# A nanobody against a Capnocytophaga methyltransferase

A lone arginine lies among the leucines, prolines and glutamates of one surface site on the methylated-DNA--[protein]-cysteine S-methyltransferase from Capnocytophaga sp. oral taxon 338. This site was the target of a 122-residue nanobody, changed in steps that each began from the working design, the best so far. All structures and binding outcomes were computed, not measured.

Target sequence: MKILKLKTFMKLYKKELTTPLGNLIALASQGELFLLDFSDSKGLTAEIKQVINSSKGLLVQGESNLFPLLEEELSLYFQGDLQQFSIPLHLIGTDFQKRVWQELLKIPYGNYISYQEQAQRMGQPKAVRAVAGANGHNKIVILIPCHRVVGSNGTLTGYSSGLWRKQKLLEIEHISCDEKYRLCQKEILTKPASPIY

Starting nanobody: QVQLQESGGGLVQAGGSLRLSCAASGNIDGILLMGWYRQAPGKERELVAGIISSGTTVYADSVKGRFTISRDNAKNTVYLQMNSLKPEDTAVYYCAVRIPNPELPNQSKSYWGQGTQVTVSS

Predicted structure:
Amino acid sequence: MKILKLKTFMKLYKKELTTPLGNLIALASQGELFLLDFSDSKGLTAEIKQVINSSKGLLVQGESNLFPLLEEELSLYFQGDLQQFSIPLHLIGTDFQKRVWQELLKIPYGNYISYQEQAQRMGQPKAVRAVAGANGHNKIVILIPCHRVVGSNGTLTGYSSGLWRKQKLLEIEHISCDEKYRLCQKEILTKPASPIY
Amino acid sequence: QVQLQESGGGLVQAGGSLRLSCAASGNIDGILLMGWYRQAPGKERELVAGIISSGTTVYADSVKGRFTISRDNAKNTVYLQMNSLKPEDTAVYYCAVRIPNPELPNQSKSYWGQGTQVTVSS
Repeated sequence: MKILKLKTFMKLYKKELTTPLGNLIALASQGELFLLDFSDSKGLTAEIKQVINSSKGLLVQGESNLFPLLEEELSLYFQGDLQQFSIPLHLIGTDFQKRVWQELLKIPYGNYISYQEQAQRMGQPKAVRAVAGANGHNKIVILIPCHRVVGSNGTLTGYSSGLWRKQKLLEIEHISCDEKYRLCQKEILTKPASPIY
Repeated sequence: QVQLQESGGGLVQAGGSLRLSCAASGNIDGILLMGWYRQAPGKERELVAGIISSGTTVYADSVKGRFTISRDNAKNTVYLQMNSLKPEDTAVYYCAVRIPNPELPNQSKSYWGQGTQVTVSS
């Protein structure tokens, strides 16, 4: 008998976080981070709606206990003092998007690959545009490091929240770019990335 | 292949104190977080306190000023000193250790203790 149907919604908490690159909006449960994106992102409202709907969540007043941890780790990251985040992540997206984002999660701090290499690692070397599109739909910026993927010619190519942010994130990770959003000429983008450690 | 050994839970009256401990062993190089989560009946598991790789401590707002997390690096043991306990602190407390995932270096692996009951009576 299921006549008592309790609405059990996942409680999602929202916080705006200040960073040197602008404000981030975070959505988290008490256990996982679901969204982290810049407040001026054009698609932010749609991303928030998708996260709430797909998680069967309810946006509630209050704070996630993860927010102090996230704030501290972001602060350390922007100071150059943190290379790996400890925040548990929850991916919301299509099966293809999730596979793309899981390849991003393999790219270590201070390293980068090309979109072509990313597609090759997925076993779909001809899907480079689709991979780049999925990178642009990343809902958890910085922690899922879509900024670590660049054009095979050394150009930063694109970043949903502006190439200047992509450049700054790469510079934090000791990867130099010039004023035209190109990696320094001594870096080789076509070789395979180092093994994941 | 991380093993966690928890101890220290129990029944205590409101206003009392307890100290939880959790010793980590095995392949524990590169610990990103050592800490404590708790789960009360009908609620999701939530972070209570943690020590991140920098040594910085973080706390849930509900326990700030009452709980203190500390780590003995030589023993790879984390402690949670819980003072001024309230009935709303009643929960199963889980030791948590997070280390890098060799396959996904930007996503940590979580290792959990078996949990220890803390019950605070009025």

Residues are numbered sequentially along each chain, without an antibody numbering scheme. Initially, the binder's CDR3 reached target Arg148 and the segments around Ser86 and Leu105. Its CDR2 lay against the target helix bearing Leu69, Glu72 and Glu73, while its framework met target Gln30 and Asn65.

## Step 1: P105W/N106L

In CDR3, Pro105 rested against target Lys106. Asn106 hydrogen-bonded to target Arg148 and the backbone of Leu105 and Ile107, and packed against Leu105 and Pro145. If tested, P105W/N106L should come out far behind the working design, so it was dropped.

The tryptophan only grazed target Lys106, and the leucine met just target Pro108. A leucine side chain cannot replace an amide's hydrogen bonds, a likely cost, although the tryptophan may share the blame.

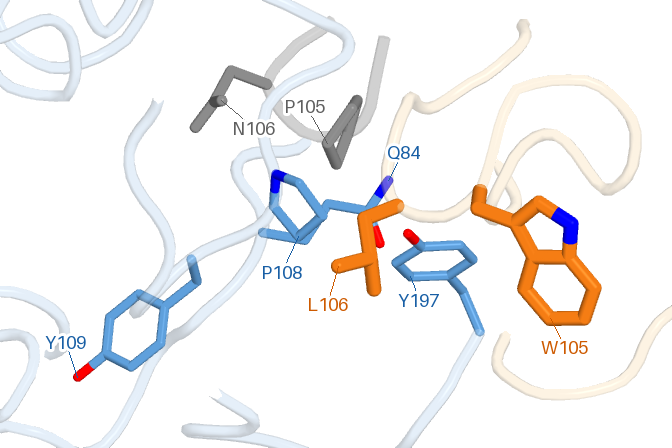
N106L and P105W near target Gln84, Pro108 and Tyr109, with the old binder overlaid on the new pose, old side chains gray, new ones orange and target residues blue. Here and below, any dashes link polar atoms that lie close in one sampled model; the text follows the consensus of the predictions, so the two can differ.

## Step 2: I52K/Q107Y

Ile52 in CDR2 contacted target Glu73, and Gln107 in CDR3 contacted target Leu105. The predicted affinity of I52K/Q107Y trailed that of the working design badly, and the pair was discarded.

The lysine formed salt bridges with target Glu72 and Glu73, and the tyrosine added a hydrogen bond to the backbone of target Leu89. Elsewhere, binder Glu44 lost target Gln30. Exposed salt bridges often barely repay the cost of shedding water, so these gains may have been worth little.

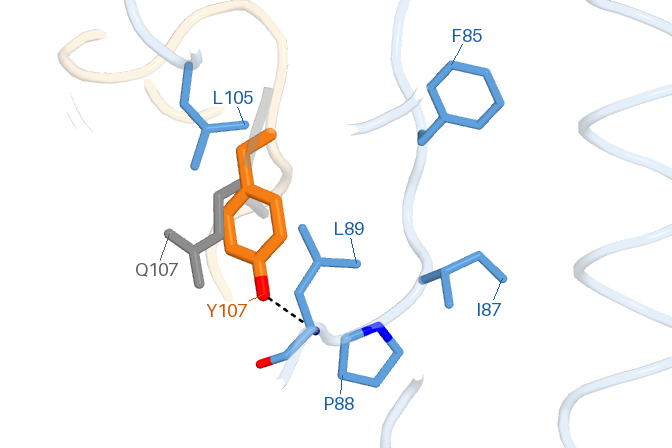
Q107Y beside target Pro88, Leu89 and Leu105.

## Step 3: R98N/S108Q

Arg98 in CDR3 hydrogen-bonded to the backbone of target Ser86 and leaned on Pro88. Binder Ser108 scarcely reached target Phe85 and Ser86. The R98N/S108Q variant was predicted to bind much less tightly and was set aside.

The asparagine kept the hydrogen bond but lost the packing. The glutamine spread along target Ser86 to Pro88, bonding to the Ile87 backbone. Burying two polar amides there may have been costly, but their effects could not be separated.

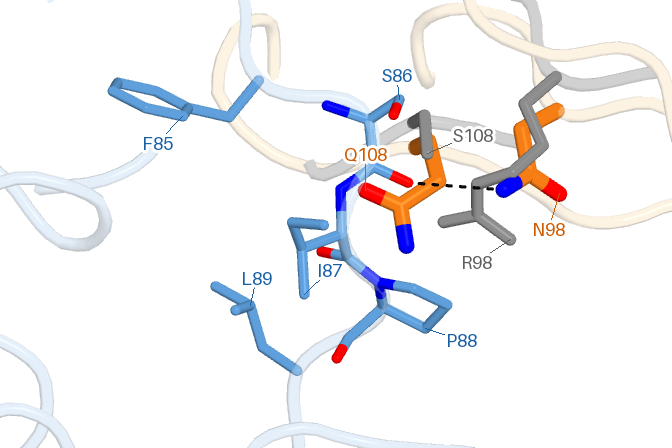
S108Q and R98N along target Phe85 to Leu89.

## Step 4: I31L/S108T

Ile31 in CDR1 had no lasting target contact, and binder Ser108 only brushed the target. In the model, I31L/S108T appeared to leave the nanobody better at binding, and it became the working design.

Leu31 also stayed clear, while Thr108 settled against target Ser86. Threonine's extra methyl group may have filled a small gap, though an indirect contribution from Leu31 remained possible.

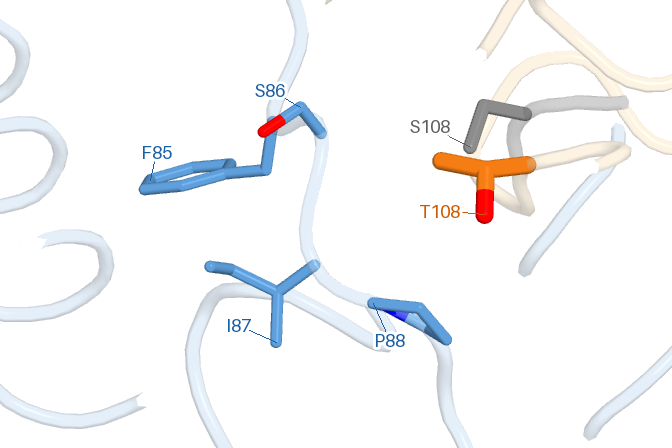
S108T beside target Phe85 to Pro88.

## Step 5: T108D

The binder's new Thr108 sat against target Ser86. For predicted binding, T108D was roughly neutral, and threonine was retained.

Aspartate made no persistent contact, and the touch between binder Ile52 and target Glu73 also vanished. Neither lost contact seemed essential, which cautioned against crediting the previous gain to threonine's packing alone.

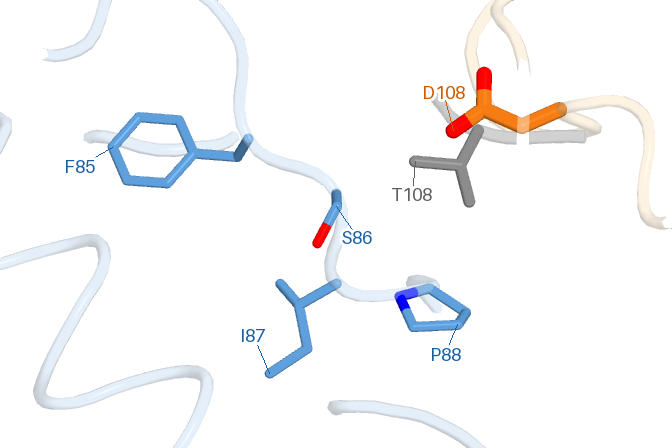
T108D near target Ser86 and Ile87.

## Step 6: R98P/P100N

Binder Arg98 still engaged target Ser86 and Pro88, while Pro100, also in CDR3, just skimmed target Gln84. In a test, R98P/P100N would be expected to fall far behind the working design, and it was rejected.

No reliable bound arrangement emerged. Proline restricts the backbone, so adding one and removing another could have reshaped CDR3.

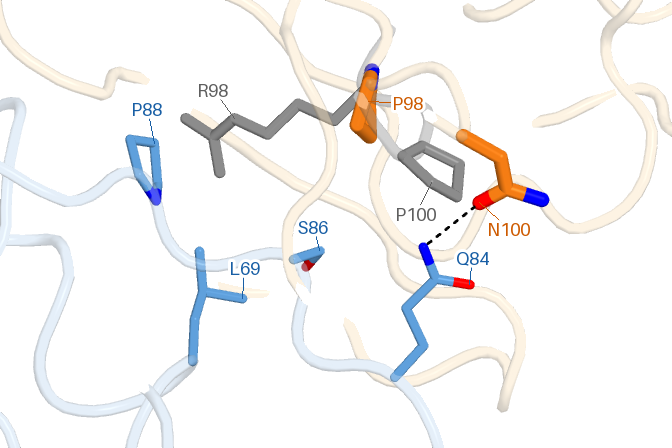
R98P and P100N with target Gln84, Ser86 and Pro88.

## Step 7: I52S

This step changed binder Ile52, which touched target Glu73, on its own. The computed affinity of I52S fell far short of the working design's, so isoleucine stayed.

The model could not place this variant with confidence. A small polar side chain may have failed to supply the nonpolar bulk needed here.

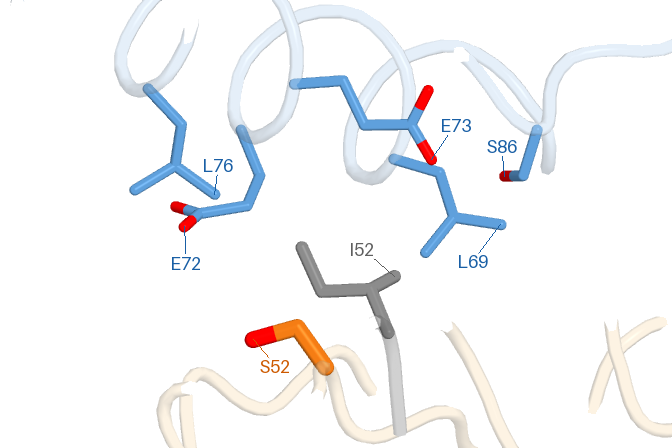
I52S near target Leu69, Glu72 and Glu73.

## Step 8: V58Y/P105F

Val58 in CDR2 nestled against target Pro68, Leu69 and Glu72, and binder Pro105 against target Lys106. The V58Y/P105F variant was predicted to bind far more weakly and was not kept.

Its position on the target was uncertain, leaving no contacts to interpret. Either aromatic ring might have crowded a space suited to a compact residue.

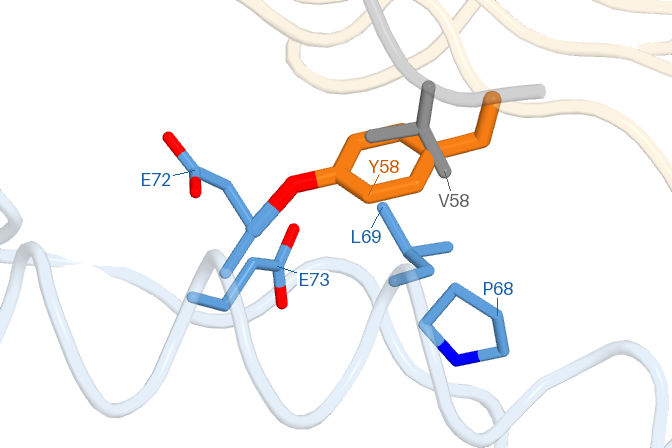
V58Y beside target Pro68, Leu69 and Glu72.

## Step 9: L32D/T56F

Leu32 in CDR1 lay on target Gln84 and Ser86, and Thr56 in CDR2 on target Glu72. As modelled, L32D/T56F left the nanobody much worse at binding, and the working design stood.

The phenylalanine covered target Pro68, Leu69 and Glu72, but the aspartate gave up leucine's packing and approached target Glu73. Repulsion between these carboxylates was a plausible cause, although neither change was tried alone.

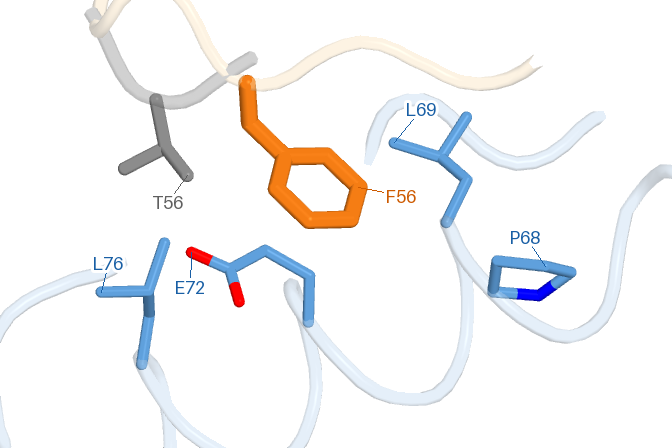
T56F against target Pro68, Leu69 and Glu72.

## Step 10: I52A

Binder Ile52, next to target Glu73, was shortened to alanine. For predicted binding, I52A was strongly detrimental and was abandoned.

Alanine made no stable target contact, and new CDR3 contacts with target Gln84 and Ser86 did not compensate. Lysine, serine and alanine all lacked isoleucine's branched nonpolar shape. Since the Glu73 contact had seemed dispensable in step 5, that shape may chiefly have supported the binder's own surface.

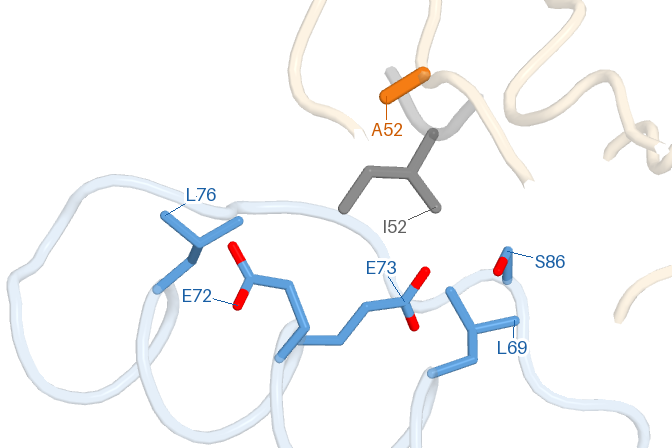
I52A near target Leu69, Glu73 and Leu76.

## Step 11: S54W

Ser54 in CDR2 made glancing contact with target Leu76. If tested, S54W should rank far below the working design, so serine remained.

Tryptophan packed against target Leu76 and Leu82 and hydrogen-bonded to the Asp81 backbone. However, binder Ile52 lost target Glu73, and binder Leu104 lost target Leu105. The large ring may have gained its local fit by disturbing the wider interface.

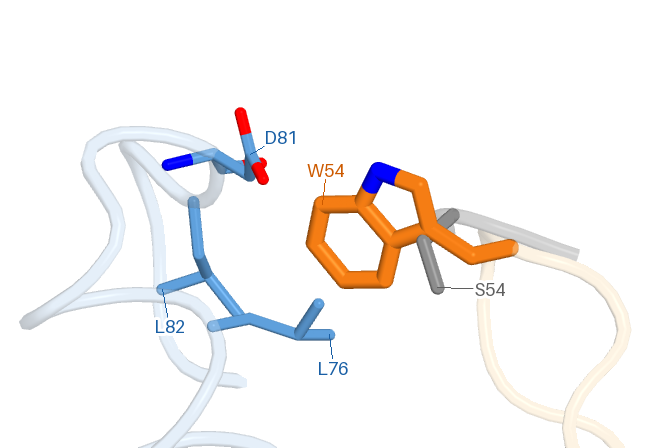
S54W among target Leu76, Asp81 and Leu82.

## Step 12: L104A

Leu104 in CDR3 touched target Gln102, Leu105 and Lys106. The predicted affinity of L104A exceeded that of the working design, and the change was carried forward.

Alanine kept target Leu105 and Lys106 but released Gln102, while binder Pro100 regained its hold on target Gln84. The smaller side chain probably let the loop sit more comfortably against the helix.

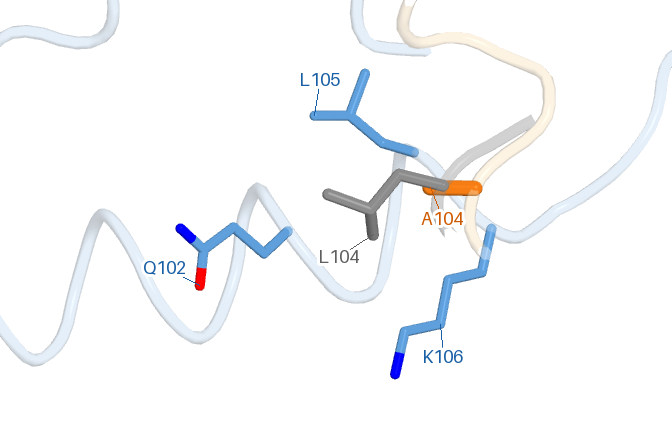
L104A beside target Gln102, Leu105 and Lys106.

## Step 13: E103D

Glu103 in CDR3 hardly reached target Lys106. The E103D variant was predicted to bind about as tightly as the working design, which kept its glutamate.

Aspartate was equally peripheral. Shortening a side chain at the fringe while preserving its charge apparently mattered little.

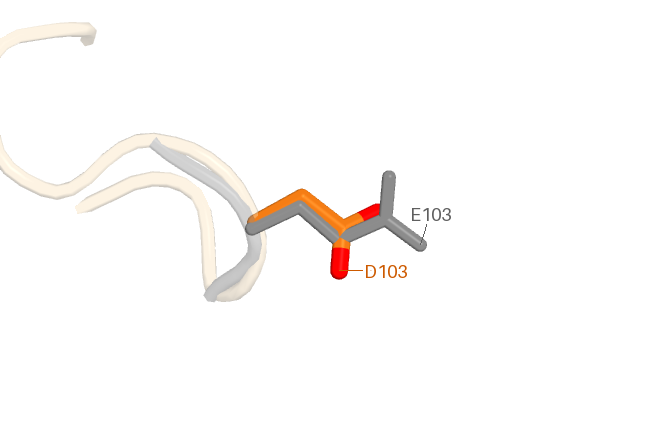
E103D, with no target residue near enough to be drawn.

## Step 14: R98I/K109L

Binder Arg98 bonded to the backbone of target Ser86 and contacted Pro88, whereas Lys109 in CDR3 had no regular target partner. In the model, R98I/K109L appeared to improve binding, and it became the working design.

Ile98 packed on target Ser86 without a hydrogen bond, and Leu109 remained out of contact. Isoleucine may have been cheaper to bury than arginine or asparagine, without proline's backbone constraint. Leu109 could also have helped by stabilizing the loop.

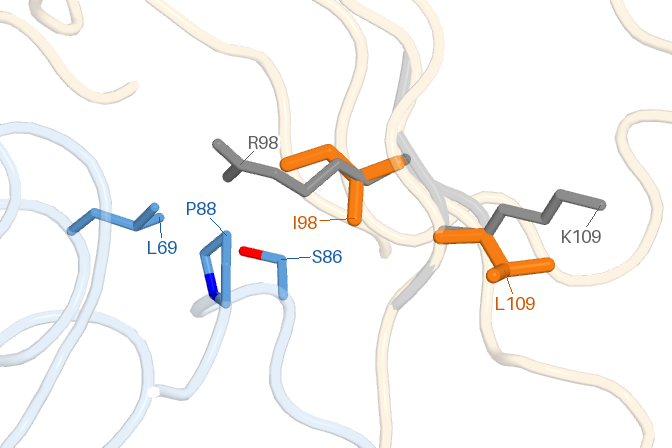
R98I and K109L, with target Leu69, Ser86 and Pro88.

## Step 15: P105I

Binder Pro105 now touched target Lys106 and Pro108, and its backbone hydrogen-bonded to target Gln84. For computed binding, P105I was about neutral, so proline was left in place.

Isoleucine preserved the hydrogen bond and the target Pro108 contact but lost Lys106. The proline ring therefore seemed unnecessary, although the larger aromatics had appeared only in poorly performing pairs.

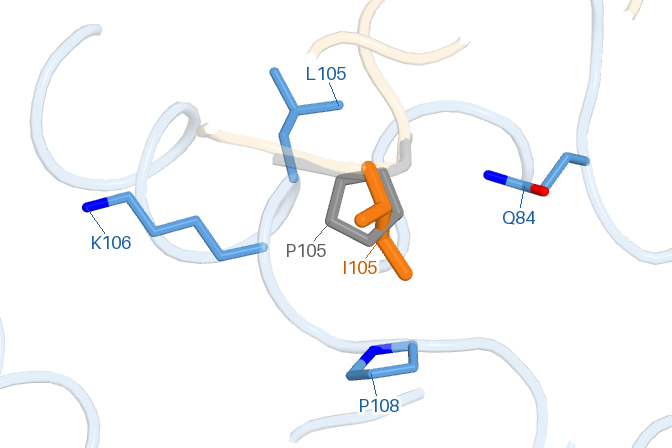
P105I near target Gln84, Lys106 and Pro108.

## Step 16: L32I/Q107N

Binder Leu32 spanned target Gln84 and Ser86, and binder Gln107 rested on target Leu105. If tested, L32I/Q107N should finish far behind the working design, and it was not adopted.

Ile32 kept only target Ser86, while Asn107 still met target Leu105. The nanobody shifted, its Glu103 forming a salt bridge with target Lys106 as its Ile98 and Ala104 lost their contacts. Even conservative changes in branching and length could apparently unseat it.

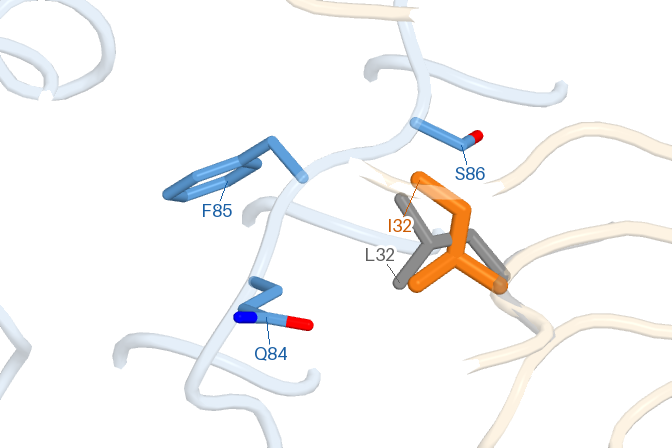
L32I beside target Gln84, Phe85 and Ser86.

## The resulting design

The best design came from step 14 and carried I31L/R98I/L104A/S108T/K109L. Its interface was modelled with confidence, and it was predicted to bind far better than the starting nanobody.

Final nanobody: QVQLQESGGGLVQAGGSLRLSCAASGNIDGLLLMGWYRQAPGKERELVAGIISSGTTVYADSVKGRFTISRDNAKNTVYLQMNSLKPEDTAVYYCAVIIPNPEAPNQTLSYWGQGTQVTVSS

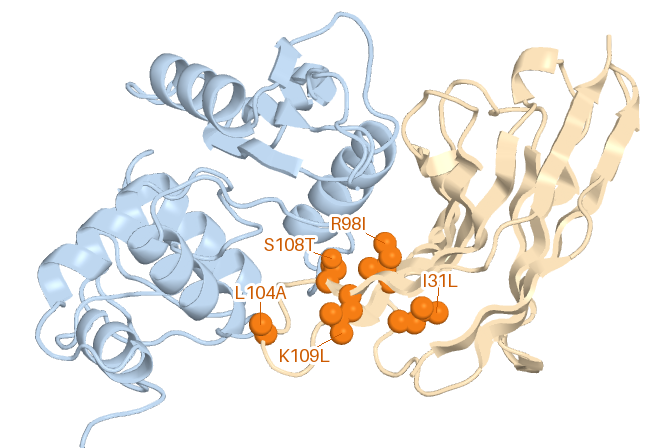
The final complex, with the target pale blue, the binder pale orange and the side chains that differ from the start as orange spheres.

## What this target wants from a binder

The predictions favored a polar anchor surrounded by modestly sized side chains. Binder Asn106 supplied that anchor, bonding to target Arg148 and the backbone of Leu105 and Ile107. Nearby, alanine suited binder position 104 better than leucine, proline or isoleucine served at 105, and Gln107 lay on target Leu105.

Around target Gln84 and Ser86, the favored design offered Leu32, Ile98, Pro100 and Thr108. Against the target helix from Pro68 to Glu72, it used Leu33, Thr56 and Val58, and Ile52 needed to keep its nonpolar bulk. Framework residues Glu44, Glu46, Leu47 and Ala60 held target Gln30 and Asn65.

The predictions argued against shrinking binder position 52 or placing tryptophan at 54. Paired changes cautioned less firmly against other added aromatics, an acid near target Glu73, proline at binder position 98 and replacing binder Asn106. Extra contacts alone were a poor guide to predicted binding.